Researcher: The target is a DUF6314 domain-containing protein from Rhodobacterales: MRGLEGFLGTWQLEREISHGDGSSARFEGVAEWRPEGEGAVYVERGELMMGQGRFAAERRYLWDRDLRVFFDDGRFFHQVPEEGGAAAHWCDPDQYDVHYDFSRWPEWQARWQVRGPRKDYVMVSRYLPVGPSKQ

The starting binder is a nanobody: AVQLQASGGGFVQPGGSLRLSCAASGFTDSSYVRGWFRQAPGKEREFVSSIDLLDGSKNYADSVKGRFTISRDNSKNTVYLQMNSLRAEDTATYYCAKGDNLYNPGGMSYWGQGTQVTVSS

Folding the sequences together gives this model.
Amino acid sequence: MRGLEGFLGTWQLEREISHGDGSSARFEGVAEWRPEGEGAVYVERGELMMGQGRFAAERRYLWDRDLRVFFDDGRFFHQVPEEGGAAAHWCDPDQYDVHYDFSRWPEWQARWQVRGPRKDYVMVSRYLPVGPSKQ
Amino acid sequence: AVQLQASGGGFVQPGGSLRLSCAASGFTDSSYVRGWFRQAPGKEREFVSSIDLLDGSKNYADSVKGRFTISRDNSKNTVYLQMNSLRAEDTATYYCAKGDNLYNPGGMSYWGQGTQVTVSS
Repeated sequence: MRGLEGFLGTWQLEREISHGDGSSARFEGVAEWRPEGEGAVYVERGELMMGQGRFAAERRYLWDRDLRVFFDDGRFFHQVPEEGGAAAHWCDPDQYDVHYDFSRWPEWQARWQVRGPRKDYVMVSRYLPVGPSKQ
Repeated sequence: AVQLQASGGGFVQPGGSLRLSCAASGFTDSSYVRGWFRQAPGKEREFVSSIDLLDGSKNYADSVKGRFTISRDNSKNTVYLQMNSLRAEDTATYYCAKGDNLYNPGGMSYWGQGTQVTVSS
């Protein structure tokens, strides 16, 4: 069962980003769900490789016990399906679609498709557990 | 009319701090990326930091990691660059920019006026 407790702790995170113009980027780093109240703060940090550059990159979300995900300013983003599957977020004029694949838990992935007038990319994030406290 | 107003530059001693601001007005599109770039005399413009206002993603050049922090205040349509532990090599004109591509100046659709930062004894 994939409740919030299954995500808590530290994960190795690898990400591939493919833009419609043929450019691409990669990310390697760690993601952490840190307990806070009845939810968690999600933080990822690592290196983004794009073109000839390397950049320190980080991102935050808030997760609640029902697997609702919020931006760090509190706006609702999407609901993670407990058993995996699709979710979406409309942020006019951009459409964000995601598919969570938990079939190889504790390894799992999220595949994002983002489309809009100036956005056209696919992003695949793969999470691998770190340390003996993971199942 | 689109405007990016960068401010907060100045003269500071090594080890000191400054906070740059970039206020945006007149934008009607959905470009959510804001970036800070800098250019020292005789050098090419280089990436410093960026933030995606939608998903909160932040990026830093390795040269400023751990010393500079980008943040935002969406109610004021403003982004900030907190610069700590400043060094002489941080001396440059700092520019803010807006666009959809975080890391390539060619991916920015609009550039603001620069603000001068000088770090010297």

How does it sit, numbering each chain sequentially?

Modeller: In CDR2, binder L54 rests against target F71, C91 and Y96, and binder D55 pairs with target R59. Binder K58 and framework Y60 hydrogen-bond, backbone to backbone, with a target strand at E58 and A56. CDR1 meets target C91 and P93, while CDR3 reaches target R118 and L48. All structures and outcomes here are computed predictions, untested by experiment.

Researcher: Binder K58 also lies against target E58. Does K58F weaken the interaction?

Modeller: Yes, it is predicted to weaken it greatly, and no reliable binding arrangement emerges. A rigid ring may be a poor substitute for a flexible, positive chain beside glutamate.

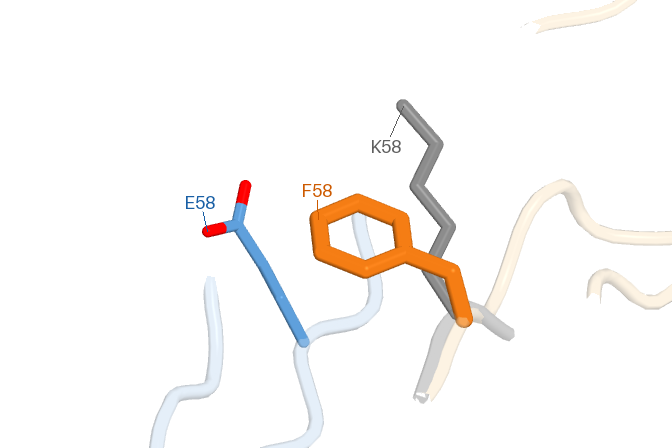
Binder K58F, with the old side chain in gray, the new one in orange and target E58 in blue. Throughout, dashed lines are the polar contacts of just the one model drawn; the text follows the consensus of the predictions, so the two can differ.

Researcher: In CDR2, L53 grazes target R75, and K58 lies along target E58. How does L53D with K58T rank against the best design so far?

Modeller: Below it in predicted binding. Binder D53 gains no salt bridge, and T58 keeps the backbone bond but loses the packing, a possible cause. Elsewhere, binder Y32 shifts from target C91 to R118, while binder S31 and D55 add contacts with target K119 and R59.

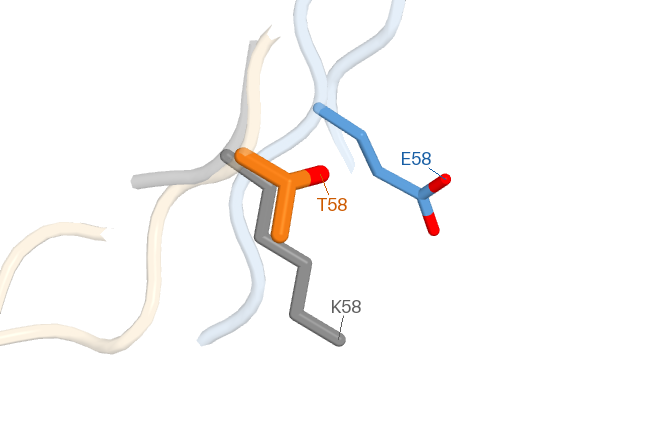
Binder K58T beside target E58.

Researcher: CDR1's S30 touches target P93, and CDR3's D100 forms a salt bridge with target R118. My colleague thinks S30Y with D100T binds more poorly. Is that true?

Modeller: Yes, far more poorly in the prediction, with no dependable placement. Threonine cannot keep the salt bridge, and tyrosine may crowd the target loop, but their effects cannot be separated.

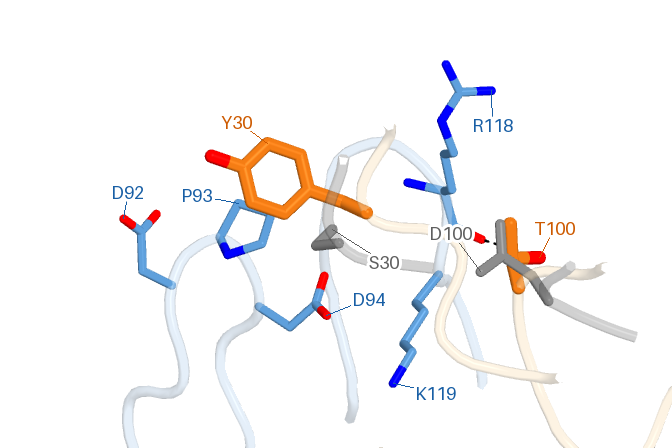
Binder S30Y and D100T near target D92, P93 and R118.

Researcher: Binder L54 nestles against target F71, C91 and Y96, and binder K58 against target E58. Does L54I with K58T weaken the interaction?

Modeller: Yes, the predicted loss is large, and the complex is uncertain. Both new residues branch close to the backbone, which might spoil the fit, though either edit could be responsible.

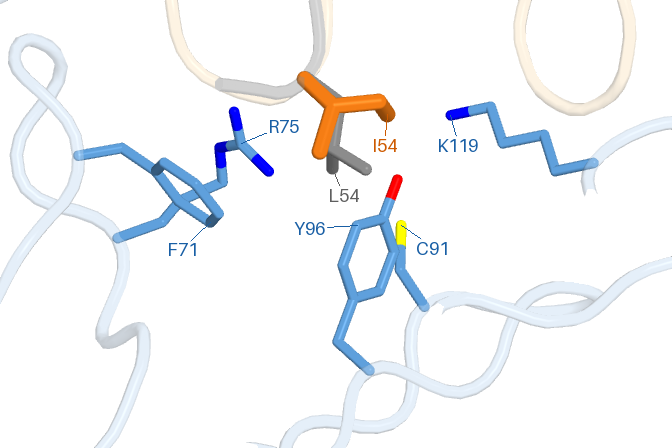
Binder L54I, overlaid on the earlier pose, near target F71, C91 and Y96.

Researcher: In CDR2, D55 bridges to target R59 and touches target F71, while S57 leans on that same arginine. Where does D55I with S57D rank?

Modeller: Far below the best design so far in predicted binding, with no clear docking. Moving the negative charge along the loop apparently fails to replace the original pairing.

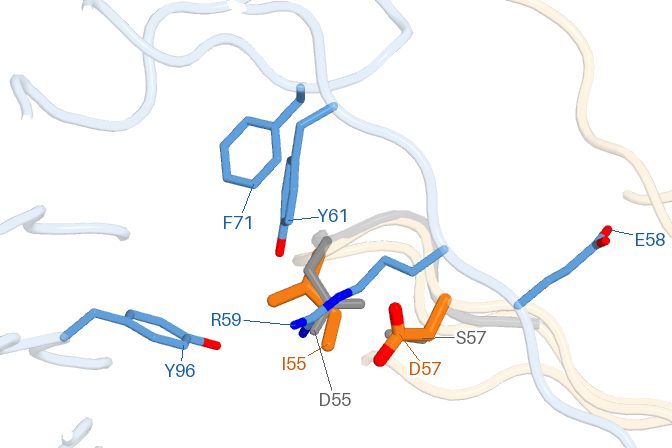
Binder D55I and S57D, overlaid on the earlier pose, near target E58, R59 and F71.

Researcher: Is my colleague right that K58T alone, changing the lysine against target E58, binds more poorly?

Modeller: Yes, predicted binding falls sharply, and no trustworthy complex appears. Threonine may be too short to lie along the glutamate. The loss is milder when L53D accompanies it, for reasons the contacts leave unclear.

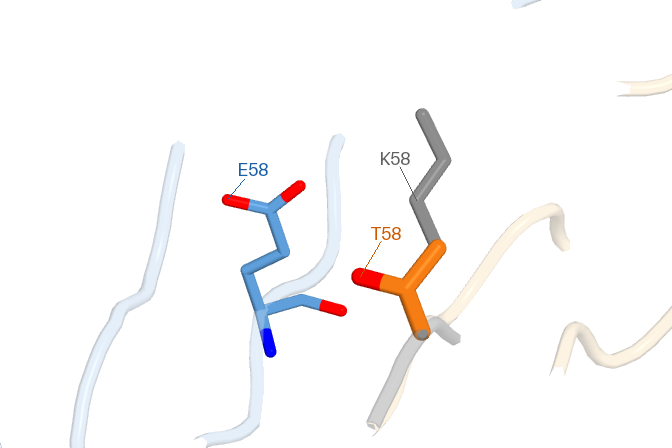
Binder K58T, overlaid on the earlier pose, beside target E58.

Researcher: Does D55A, removing the binder aspartate that meets target R59 and F71, weaken the interaction?

Modeller: Yes, severely in the prediction, leaving the binder's position unresolved. As a lone edit, it suggests that the salt bridge, the packing or both help hold CDR2 in place.

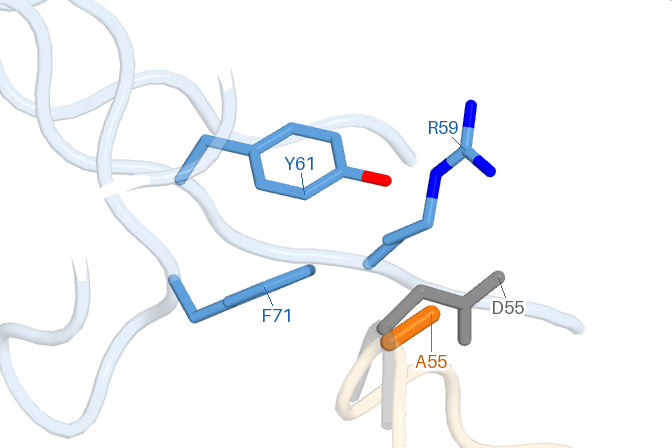
Binder D55A, overlaid on the earlier pose, near target R59, Y61 and F71.

Researcher: Binder S30 touches target P93, and binder K58 touches target E58. How does S30R with K58Q rank?

Modeller: About level with the best design so far in predicted binding, so neither edit is kept. Binder R30 still touches the proline and adds a salt bridge to target D92. Binder Q58 preserves both backbone bond and packing. A long, flexible chain may matter more than charge there, unless the new bridge masks a loss.

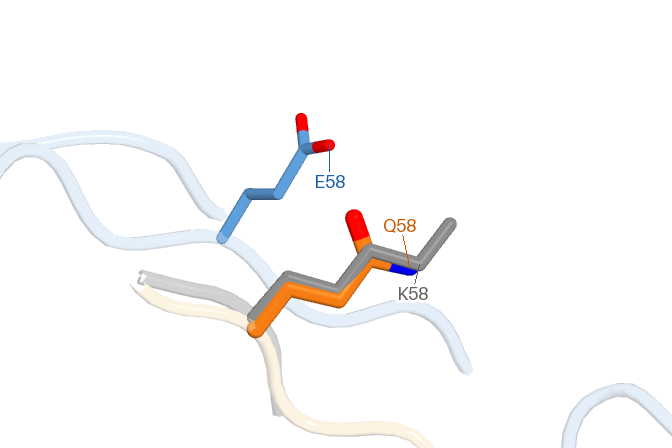
Binder K58Q beside target E58.

Researcher: My colleague expects poorer binding from K58H, again opposite target E58. Do you agree?

Modeller: Yes, it is predicted to be much poorer, without a settled binding mode. As with phenylalanine, a ring seems unable to stand in for lysine's slender chain.

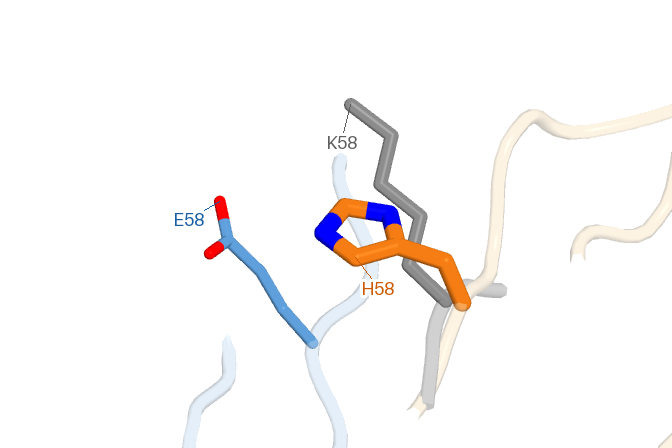
Binder K58H beside target E58.

Researcher: CDR2's N59 only brushes target L48, F55, A56 and A57. Does N59D weaken the interaction?

Modeller: Yes, the computed interaction is far weaker, and its geometry is uncertain. Aspartate has nearly the same shape, so the likely cost is placing a charge against a nonpolar patch.

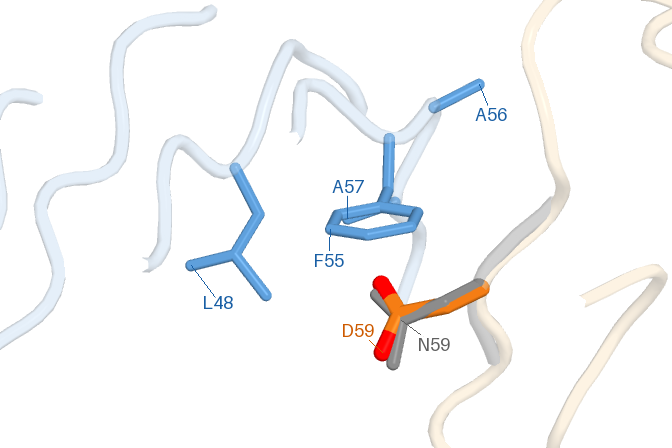
Binder N59D, overlaid on the earlier pose, near target L48, F55, A56 and A57.

Researcher: CDR1's Y32 rests on target C91, and binder D55 meets target R59 and F71. Where does Y32K with D55F rank?

Modeller: Below the best design so far in predicted binding. Binder K32 finds no lasting partner. The new phenylalanine lies against target F71, F77 and Y96, but that packing apparently does not repay losing the salt bridge and the tyrosine contact.

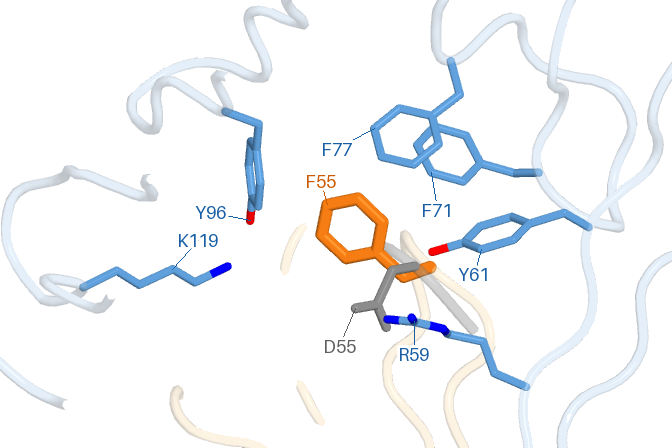
Binder D55F near target R59, F71, F77 and Y96.

Researcher: CDR3's Y103 sits against target L48. Does Y103I bind more poorly, as my colleague suspects?

Modeller: Yes, by a wide predicted margin, and no convincing placement remains. Being hydrophobic seems insufficient here; tyrosine's reach, flat ring or hydroxyl may be needed.

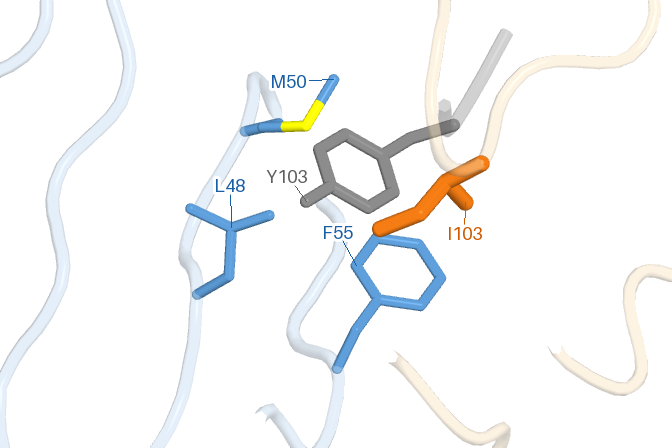
Binder Y103I near target L48, M50 and F55.

Researcher: Binder L54 contacts target F71, C91 and Y96, with a backbone hydrogen bond to target R75. Does L54F weaken the interaction?

Modeller: No, the predicted interaction tightens. Binder F54 keeps those contacts and also reaches target F77 and H89. The larger ring probably fills this aromatic pocket more completely. L54F is carried forward as the best design so far.

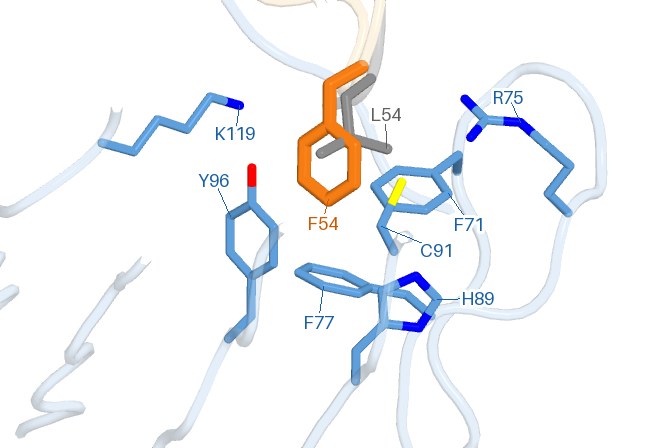
Binder L54F among target F71, F77, H89, C91 and Y96.

Researcher: Binder S57 leans on target R59, and CDR3's N104 skims target H19 and M50. How does adding S57A and N104R rank?

Modeller: Above the best design so far in predicted binding, so both are carried forward. Binder A57 still meets target R59, which gains a hydrogen bond from binder Y103. Binder R104 lies against target H19 and forms a salt bridge with target D21. Arginine's reach and charge plausibly help, though neither edit is seen alone.

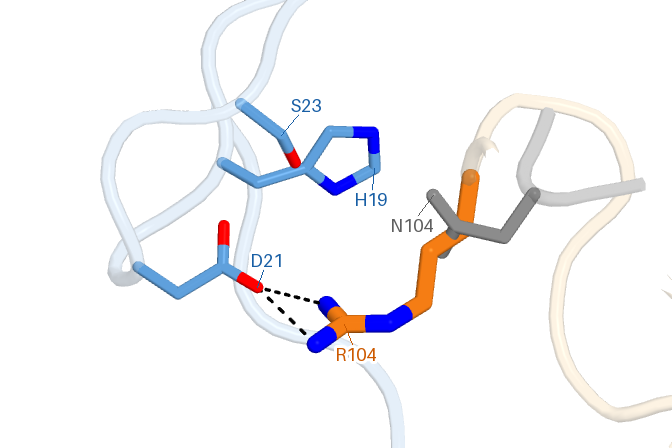
Binder N104R near target H19, D21 and S23.

Researcher: Binder Y103 now contacts target I17, L48, Y121 and M123, and hydrogen-bonds to target H19 and R59. Binder L53 grazes target R75. Is my colleague right that L53Y with Y103V binds more poorly?

Modeller: Yes, predicted binding drops. Binder Y53 still only grazes the arginine, V103 touches just target F55, and binder N101 loses target Y121. Losing the tyrosine's network at 103 is the likelier cause, consistent with Y103I.

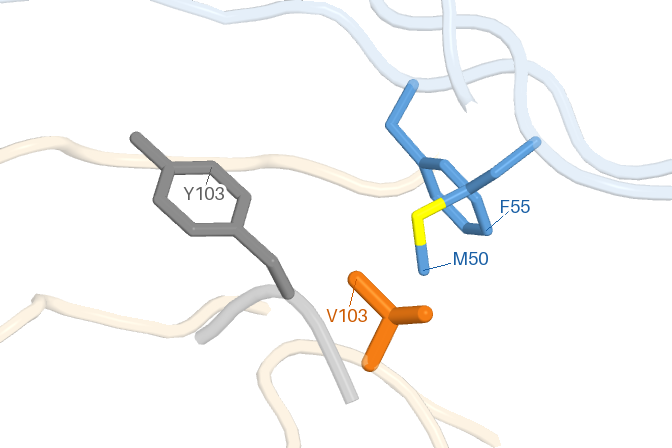
Binder Y103V near target M50 and F55, with the old binder overlaid on the new pose.

Researcher: Binder K58 still lies along target E58. Does K58T weaken the interaction in this background?

Modeller: Yes, the predicted weakening is large. Binder T58 keeps the backbone pairing and adds a hydrogen bond to the glutamate's backbone, but the packing disappears. That again suggests side-chain length matters.

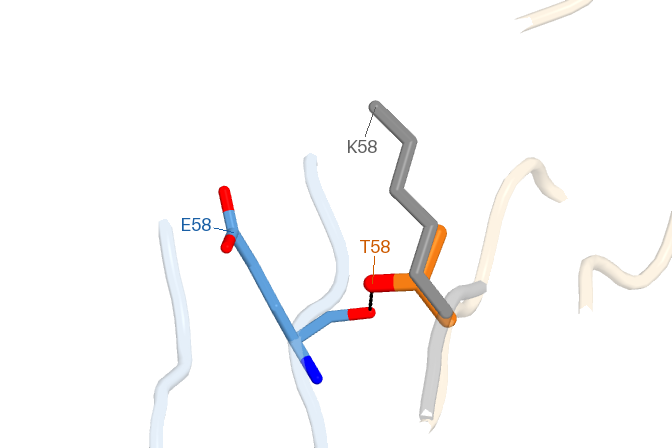
Binder K58T beside target E58.

Researcher: CDR2's G56 hardly reaches target E58, and CDR3's L102 brushes target L48 and M50. Where does G56N with L102W rank?

Modeller: About level with the best design so far in predicted binding, so neither is kept. Binder N56 meets target D72, W102 covers target L48, M50 and F55, and binder N59 engages target A56 and A57. However, binder N101 loses target Y121, while binder Y103 loses target I17 and changes its bond to target H19. The gains and losses may cancel.

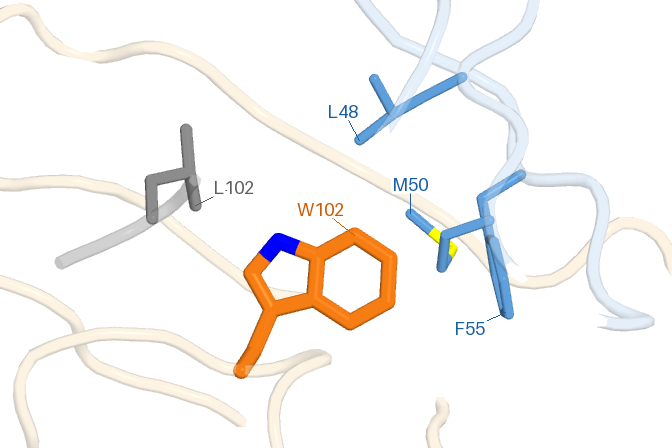
Binder L102W near target L48, M50 and F55, with the old binder overlaid on the new pose.

Researcher: Which design is best overall?

Modeller: The one carrying L54F, S57A and N104R, predicted to bind far better than the start: AVQLQASGGGFVQPGGSLRLSCAASGFTDSSYVRGWFRQAPGKEREFVSSIDLFDGAKNYADSVKGRFTISRDNSKNTVYLQMNSLRAEDTATYYCAKGDNLYRPGGMSYWGQGTQVTVSS

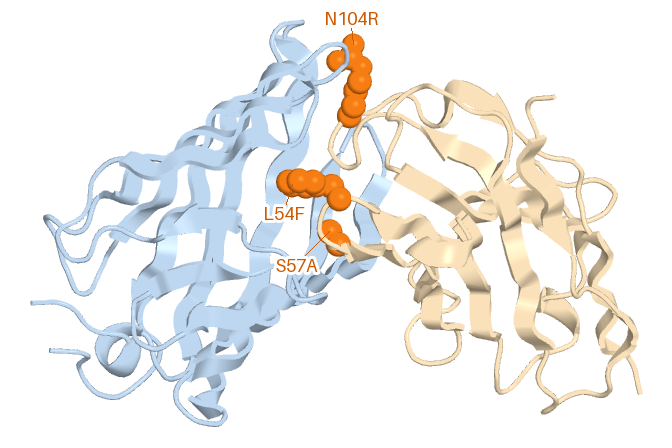
The final complex, with the target pale blue, the binder pale orange and the L54F, S57A and N104R side chains as orange spheres.

Researcher: What does this target want from a binder?

Modeller: The predictions favor phenylalanine at binder position 54, in the pocket lined by target F71, F77, H89 and Y96, and aspartate at binder 55, facing target R59. They favor backbone pairing through binder 58 and 60, with a long, flexible side chain such as lysine at 58. In CDR3, they favor tyrosine at 103 and, jointly with alanine at CDR2 position 57, arginine at 104 reaching target D21. Binder D100 is probably worth keeping opposite target R118.

They disfavor rings or threonine at binder 58, nonpolar replacements at 55, aspartate at 59 and smaller branched residues at 103. Extra contacts alone do not guarantee better predicted binding, especially when existing ones are given up.